# Side-chain substitutions in a minibinder against a bacterial NifU-like protein

The target was a bacterial protein containing a NifU N-terminal domain, a fold associated with iron–sulfur cluster assembly.

Target sequence: MTDKFDAFVEKLQEQIFDETREAFGEDGFQRWRNPLFRGPLADADAHASVTGDCGDTMEMFLKFENNRVCKAAYVTDGCGSSTVCGSFAAEMAHGKNPDELTDITGDAILAKLGRFPEEDRHCAFLAAGALQEALSRYMARSVKRD

Starting binder, 65 residues: RLEEFEEVIEDAQERGKLSADEAEELFELIDEFFEDYDGDDEESIAARRRFVDRFDEIAYLLRHR

In silico complex, binder last:
């Protein structure tokens, strides 16, 4: 009975996987399937949320140790492209000090991804924007603490 | 649950991530399944559980497609 449903869904799943692998490449596809660094991060030193023109929201969480990111995480309500971009941004942030973090731009995220759909490039800038805002809040807090 | 499945299909279709033919096929398969397994016997209950689990898997992919 469920053989017809299972067969259809299996075919659809394979189609989605093939398309996603073609769009993002193998590394991006694996990240899309298993998003690393998904938050939230309750012990973050700084957190920011940015909403893009498309209506998608990206949250970035940063925790610092010795003025370097020891944990980074993201939360997004966007599509798979937003998830991939948020995951890569959080990954790129690990081990970075504030000066190095300013280099994590939308273009830097896209360069790291390599293959990425043209119509979804704004997701990289959304992730970078959230990361840069979280960094700004960390730097503001560090001035107050000191 | 049926309303949730229909919403996932309609959303994916509106986003251009599911063709009209694919959506129609899913609706037909859902209707056919629930016509066959609407009872309270163990077989129908188990079948409905498996169906929901399987649909949730594809729904996740459709939401993120």

The site ran along the target's N-terminal helix, where hydrophobic Phe5, Phe8, Val9, Leu12 and Ile16 were flanked by charged Lys4, Asp6 and Glu19, and extended to Trp32 and Gly80. The starting binder engaged it mainly through its second and third helices. Each mutant was made from the running best binder and compared with it. All structures and changes in binding described here were computed, not measured.

## 1. E28D

Binder Glu28, on helix 2, had no persistent target contact. With E28D, the binder was predicted to bind about as tightly. The shorter aspartate also made no lasting contact, although binder Phe33 shifted from target Thr2 to Met1. The substitution was not kept.

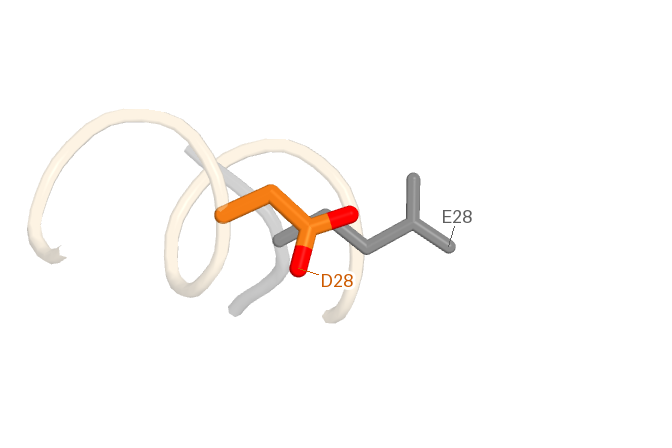
E28D, with the old side chain gray and the new one orange; target residues, blue in close-ups, are too distant to appear. Dashes in these pictures mark polar contacts in a single prediction; the text counts only contacts that most of the models share.

## 2. Y60V

Binder Tyr60, on helix 3, likewise lacked a consistent partner. When Y60V was made, predicted binding stayed essentially put. Valine found no partner either, suggesting that the ring contributed little in this design, and tyrosine remained.

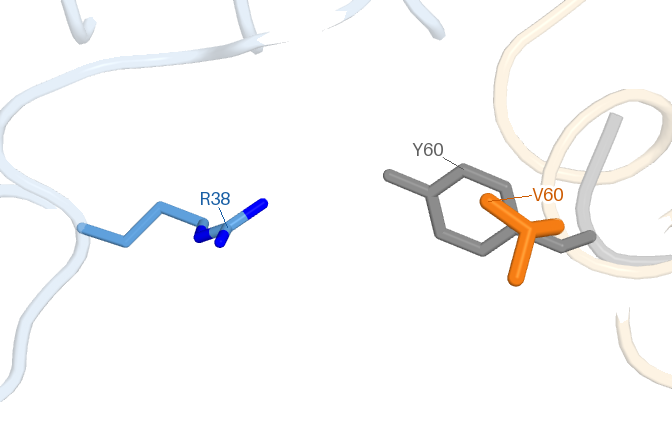
Y60V beside target Arg38.

## 3. L18Q+L26I+F51L+I58K

Binder Leu18, in a loop, touched target Leu12, and Leu26, on helix 2, touched target Phe8. On helix 3, Phe51 met target Phe5, and Ile58 lay against target Val9, Leu12 and Gln13. L18Q+L26I+F51L+I58K greatly weakened predicted binding and was discarded. No reliable bound arrangement emerged. Placing a charged lysine against the hydrophobic stripe was a plausible cause, but its effect could not be separated from the others.

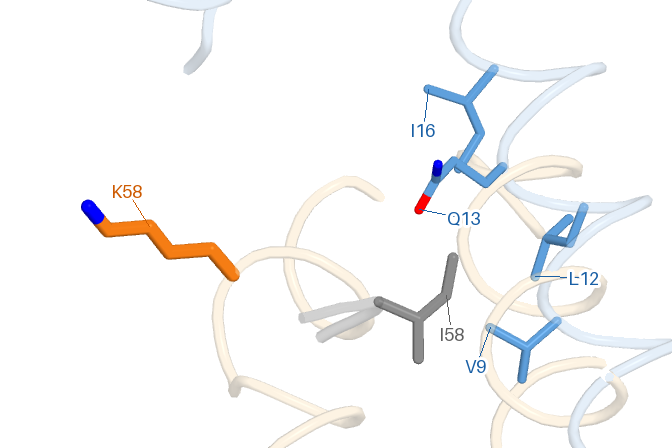
I58K, with the mutant laid onto the earlier design's pose, near target Val9, Leu12, Gln13 and Ile16.

## 4. E32A

Binder Glu32, on helix 2, formed a salt bridge with target Lys4. In the prediction, E32A seemed inconsequential for binding and was not retained. Alanine gave up the bridge and rested against target Met1. Either the ion pair was worth little, as is common near solvent, or the new contact offset its loss.

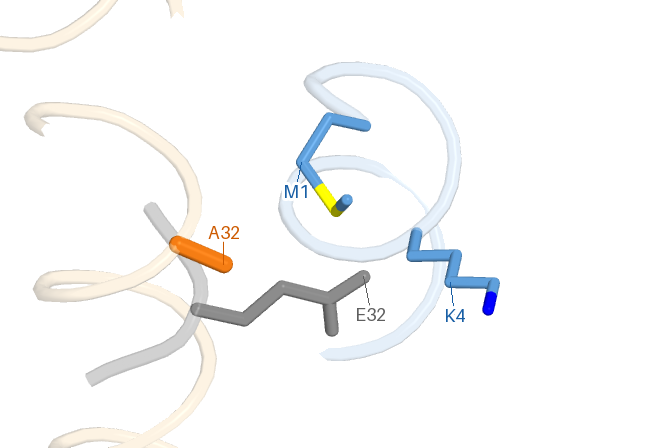
E32A with target Met1 and Lys4.

## 5. A12L

Binder Ala12, on helix 1, made no sustained target contact. Judged against the running best, A12L conferred improved predicted binding and was carried forward. The leucine made no such contact either, but binder Leu62 now met target Leu12 and Ile16, taking over from binder Leu18 and Leu61, respectively. The larger side chain may have acted indirectly, by adjusting how the binder's helices packed together.

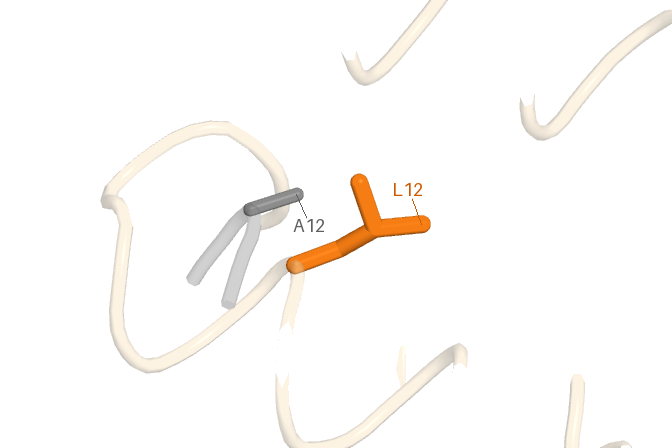
A12L, with no target residue near enough to draw.

## 6. E22Q+Y37F+F55M+H64V

Binder Glu22, on helix 2, contacted target Phe8 and Leu12, while loop residue Tyr37 grazed target Met1 and Thr2. On helix 3, Phe55 met target Phe5, and His64 lay against target Trp32 and Gly80, with backbone hydrogen bonds to both. Upon E22Q+Y37F+F55M+H64V, the complex was predicted to form far less readily, and the running best stood. The mutant could not be placed with confidence. Losing the ring at 55 or putting a short, branched valine at 64 may have disrupted packing, though neither was tested alone.

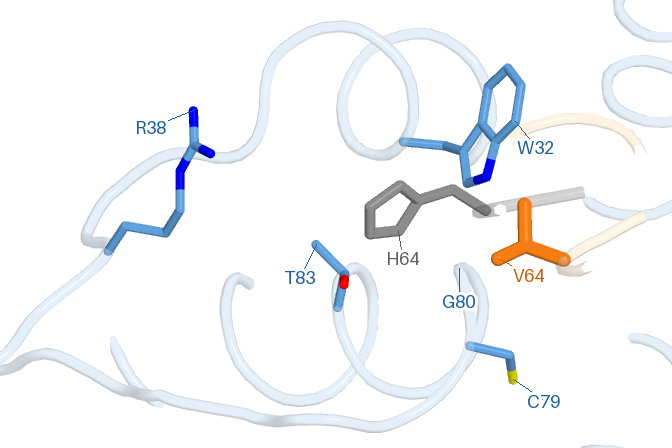
H64V among target Trp32, Arg38, Cys79, Gly80 and Thr83.

## 7. I9V+R54Q+I58L+L62I

Binder Ile9, on helix 1, had no regular target partner. On helix 3, Arg54 touched target Phe5 and Val9 and hydrogen-bonded to Gln13; Ile58 contacted target Val9, Leu12 and Gln13; and Leu62 met target Leu12 and Ile16. With I9V+R54Q+I58L+L62I, the modelled binder appeared to bind more tightly, and it became the running best.

Binder Gln54 stayed against target Phe5 and hydrogen-bonded to Asp6, while binder Leu58 and Ile62 converged on target Leu12. Binder Val9 remained out of steady contact. The narrower contacts did not readily explain the gain, which could be assigned only to the combination.

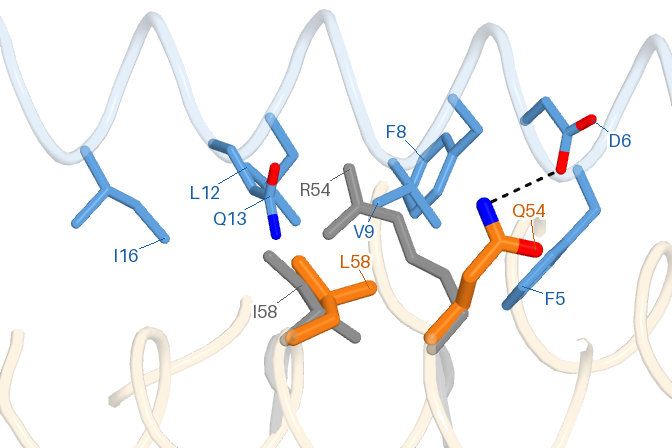
R54Q and I58L along the target helix, including Phe5, Asp6, Val9, Leu12 and Gln13.

## 8. E22N

Binder Glu22 now only brushed target Phe8, Leu12 and Gln15. When E22N was made, computed binding went down, so glutamate stayed. Asparagine settled against target Phe8, and binder Leu58 gained target Val9, neither of which explained the decline. The lost charge or asparagine's weaker tendency to form helices may have mattered.

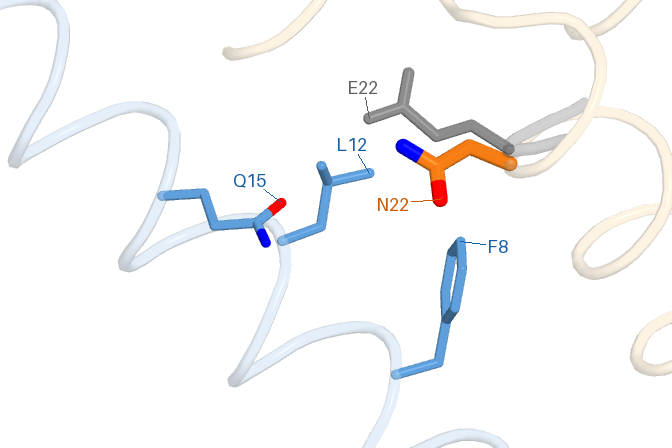
E22N near target Phe8, Leu12 and Gln15.

## 9. F33I+F55K+E57D+I62L

Binder Phe33, on helix 2, touched target Thr2. On helix 3, Phe55 met target Phe5, Glu57 skimmed target Gln13, and Ile62 contacted target Leu12. F33I+F55K+E57D+I62L sharply weakened predicted binding and was dropped. No dependable pose was obtained. Lysine would plausibly be a poor partner for target Phe5, and mutant 6 had also lost binder Phe55, but accompanying substitutions confounded both cases.

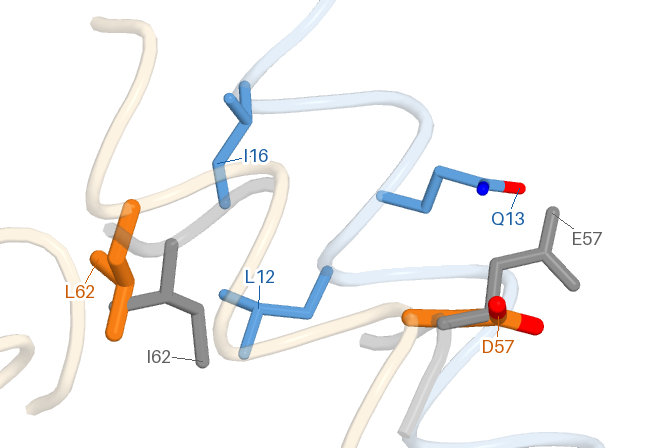
I62L and E57D with target Leu12, Gln13 and Ile16.

## 10. Y37W

Binder Tyr37 by now rested against target Met1 and Thr2. Placed in the running best, Y37W seemed to matter little for predicted binding and was not adopted. Tryptophan only grazed target Met1, so the larger ring apparently found no additional useful surface.

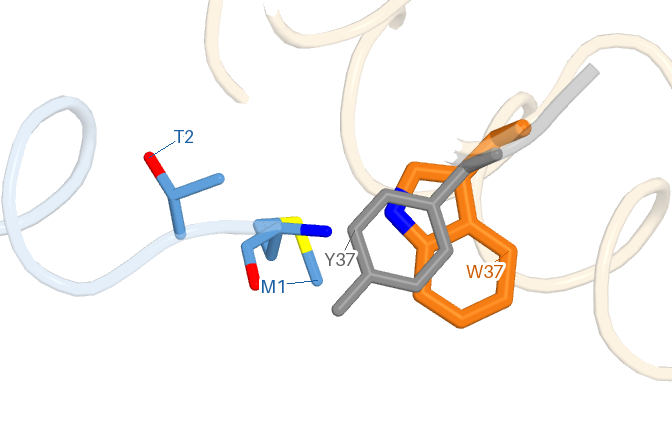
Y37W beside target Met1 and Thr2.

## 11. L26W

Binder Leu26 lay against target Phe8. Relative to the running best, L26W conferred diminished predicted binding and was set aside. Tryptophan still contacted target Phe8, and binder Leu58 picked up target Val9. The contacts did not account for the loss, although the bulky indole may have crowded a space suited to leucine.

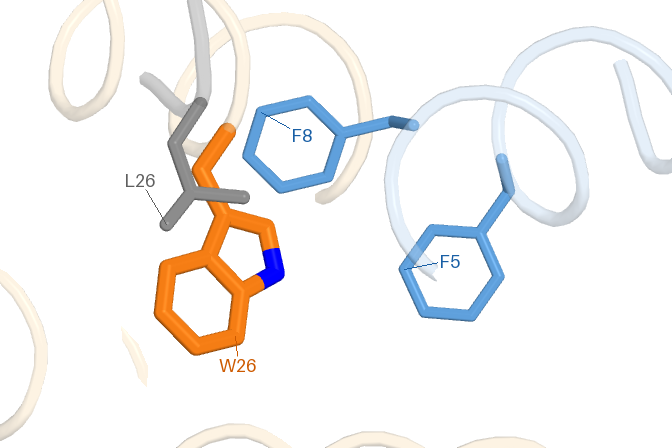
L26W with target Phe5 and Phe8.

## 12. Y37L

Binder Tyr37, still against target Met1 and Thr2, was next replaced by leucine. Upon Y37L, the complex was expected to form about as readily, and tyrosine was retained. Leucine held no lasting target contact. Together with Y37W, this suggested that the position contributed little.

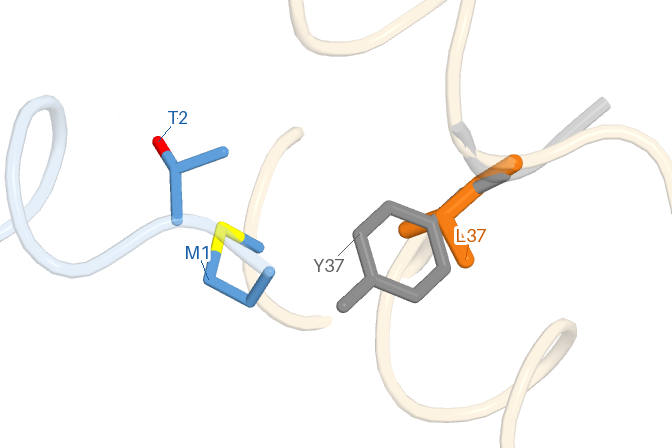
Y37L beside target Met1 and Thr2.

## 13. F33Y

Binder Phe33 contacted target Thr2. With F33Y, the binder appeared in the model to bind about as tightly, leaving the running best unchanged. Tyrosine kept that contact and also reached target Phe5, so the added hydroxyl seemed tolerated without clear benefit.

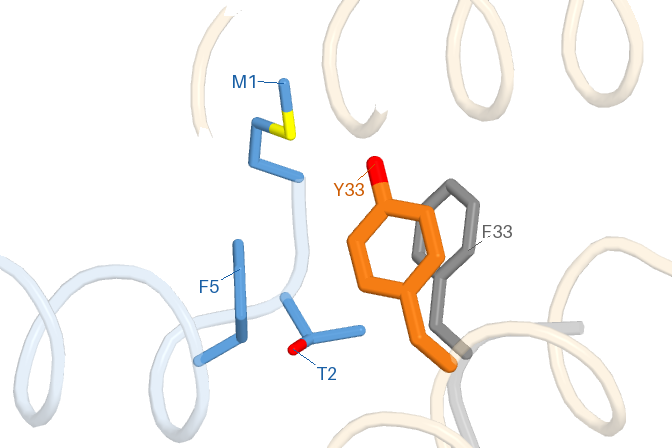
F33Y near target Met1, Thr2 and Phe5.

## 14. L58I

Binder Leu58 sat against target Leu12. When L58I restored the starting residue, predicted binding stayed roughly level, and leucine was kept. Isoleucine touched target Val9, Leu12 and Gln13, while binder Gln54 lost target Phe5. The isomers seemed interchangeable here, arguing against I58L as the sole source of the gain in mutant 7.

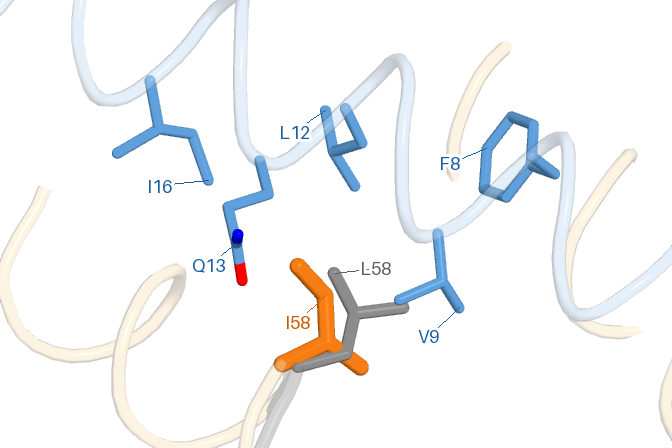
L58I with target Phe8, Val9, Leu12, Gln13 and Ile16.

## 15. H64M

Binder His64, at the end of helix 3, contacted target Trp32 and Gly80, with a backbone hydrogen bond to Trp32. H64M greatly strengthened predicted binding and entered the running best. Methionine preserved those interactions, reached target Thr83, and restored the hydrogen bond between its backbone and that of target Gly80, which histidine had made in earlier designs. Its flexible, nonpolar side chain probably fitted this surface better than the polar imidazole, with a reach that valine in mutant 6 would have lacked.

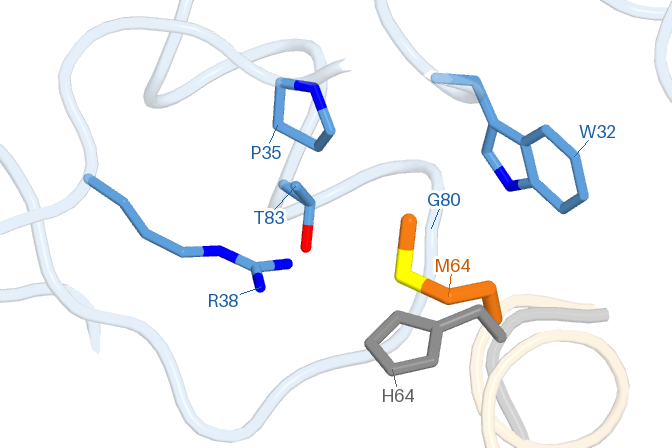
H64M among target Trp32, Pro35, Arg38, Gly80 and Thr83.

## 16. E25H

Binder Glu25, on helix 2, lay against target Phe8. In the running best, E25H seemed unfavorable to predicted binding and was not kept. Histidine touched the same residue, leaving the decline unexplained by contacts. Glutamate's charge, flexibility or helical preference may have contributed.

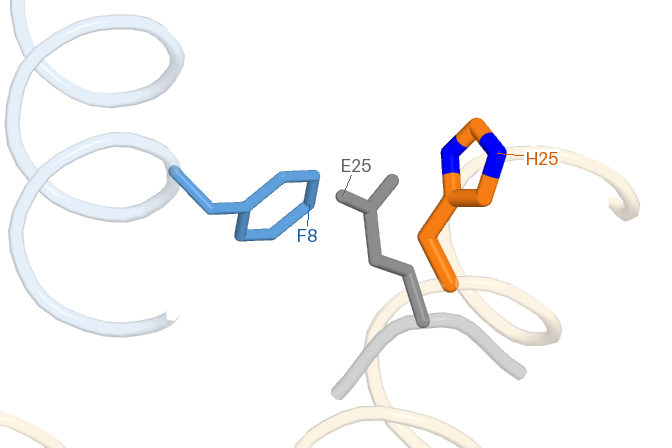
E25H beside target Phe8.

## 17. L26M

Binder Leu26 still contacted target Phe8. Judged against the running best, L26M conferred no appreciable change in predicted binding and was not adopted. Methionine maintained the contact, and binder Leu58 gained target Phe8 and Val9. Read alongside L26W, this suggested room for a slender hydrophobic side chain but not a bulky ring.

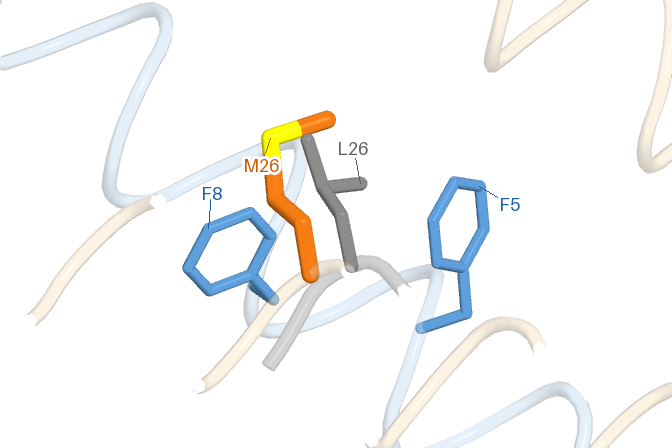
L26M with target Phe5 and Phe8.

## The final design and the target's preferences

The best design overall was mutant 15, carrying I9V+A12L+R54Q+I58L+L62I+H64M. It was predicted to bind far better than the starting binder, through a confidently modelled interface.

Final sequence: RLEEFEEVVEDLQERGKLSADEAEELFELIDEFFEDYDGDDEESIAARRRFVDQFDELAYLIRMR

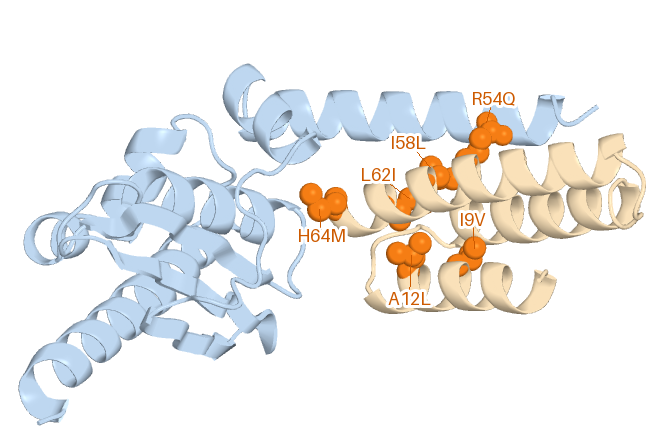
The final complex, with the target pale blue, the binder pale orange and side chains differing from the start as orange spheres.

The predictions favored hydrophobic coverage of the target's N-terminal helix. Binder Leu26, Leu29 and Phe51 covered target Phe5 and Phe8, binder Leu58 and Ile62 met target Leu12, and binder Leu61 spanned target Gln13, Ile16, Phe17 and Trp32. The clearest individual preferences were for methionine at binder position 64, reaching target Trp32, Gly80 and Thr83, and for leucine at binder position 12, outside the interface.

Polar contacts lined the edges. Binder Glu32, Arg50, Glu57 and Arg65 formed salt bridges with target Lys4, Asp6, Arg33 and Glu19, respectively, and binder Gln54 and Tyr60 hydrogen-bonded to target Asp6 and Arg38. Their individual value was uncertain, and binder positions 28, 32, 33, 37 and 60 tolerated the single substitutions tried.

The predictions favored keeping the binder's glutamates at 22 and 25 over asparagine and histidine, respectively, and avoiding tryptophan at 26. More tentatively, because the evidence came from combined substitutions, they argued against removing binder Phe55 or placing lysine at 55 or 58, facing the target's hydrophobic stripe.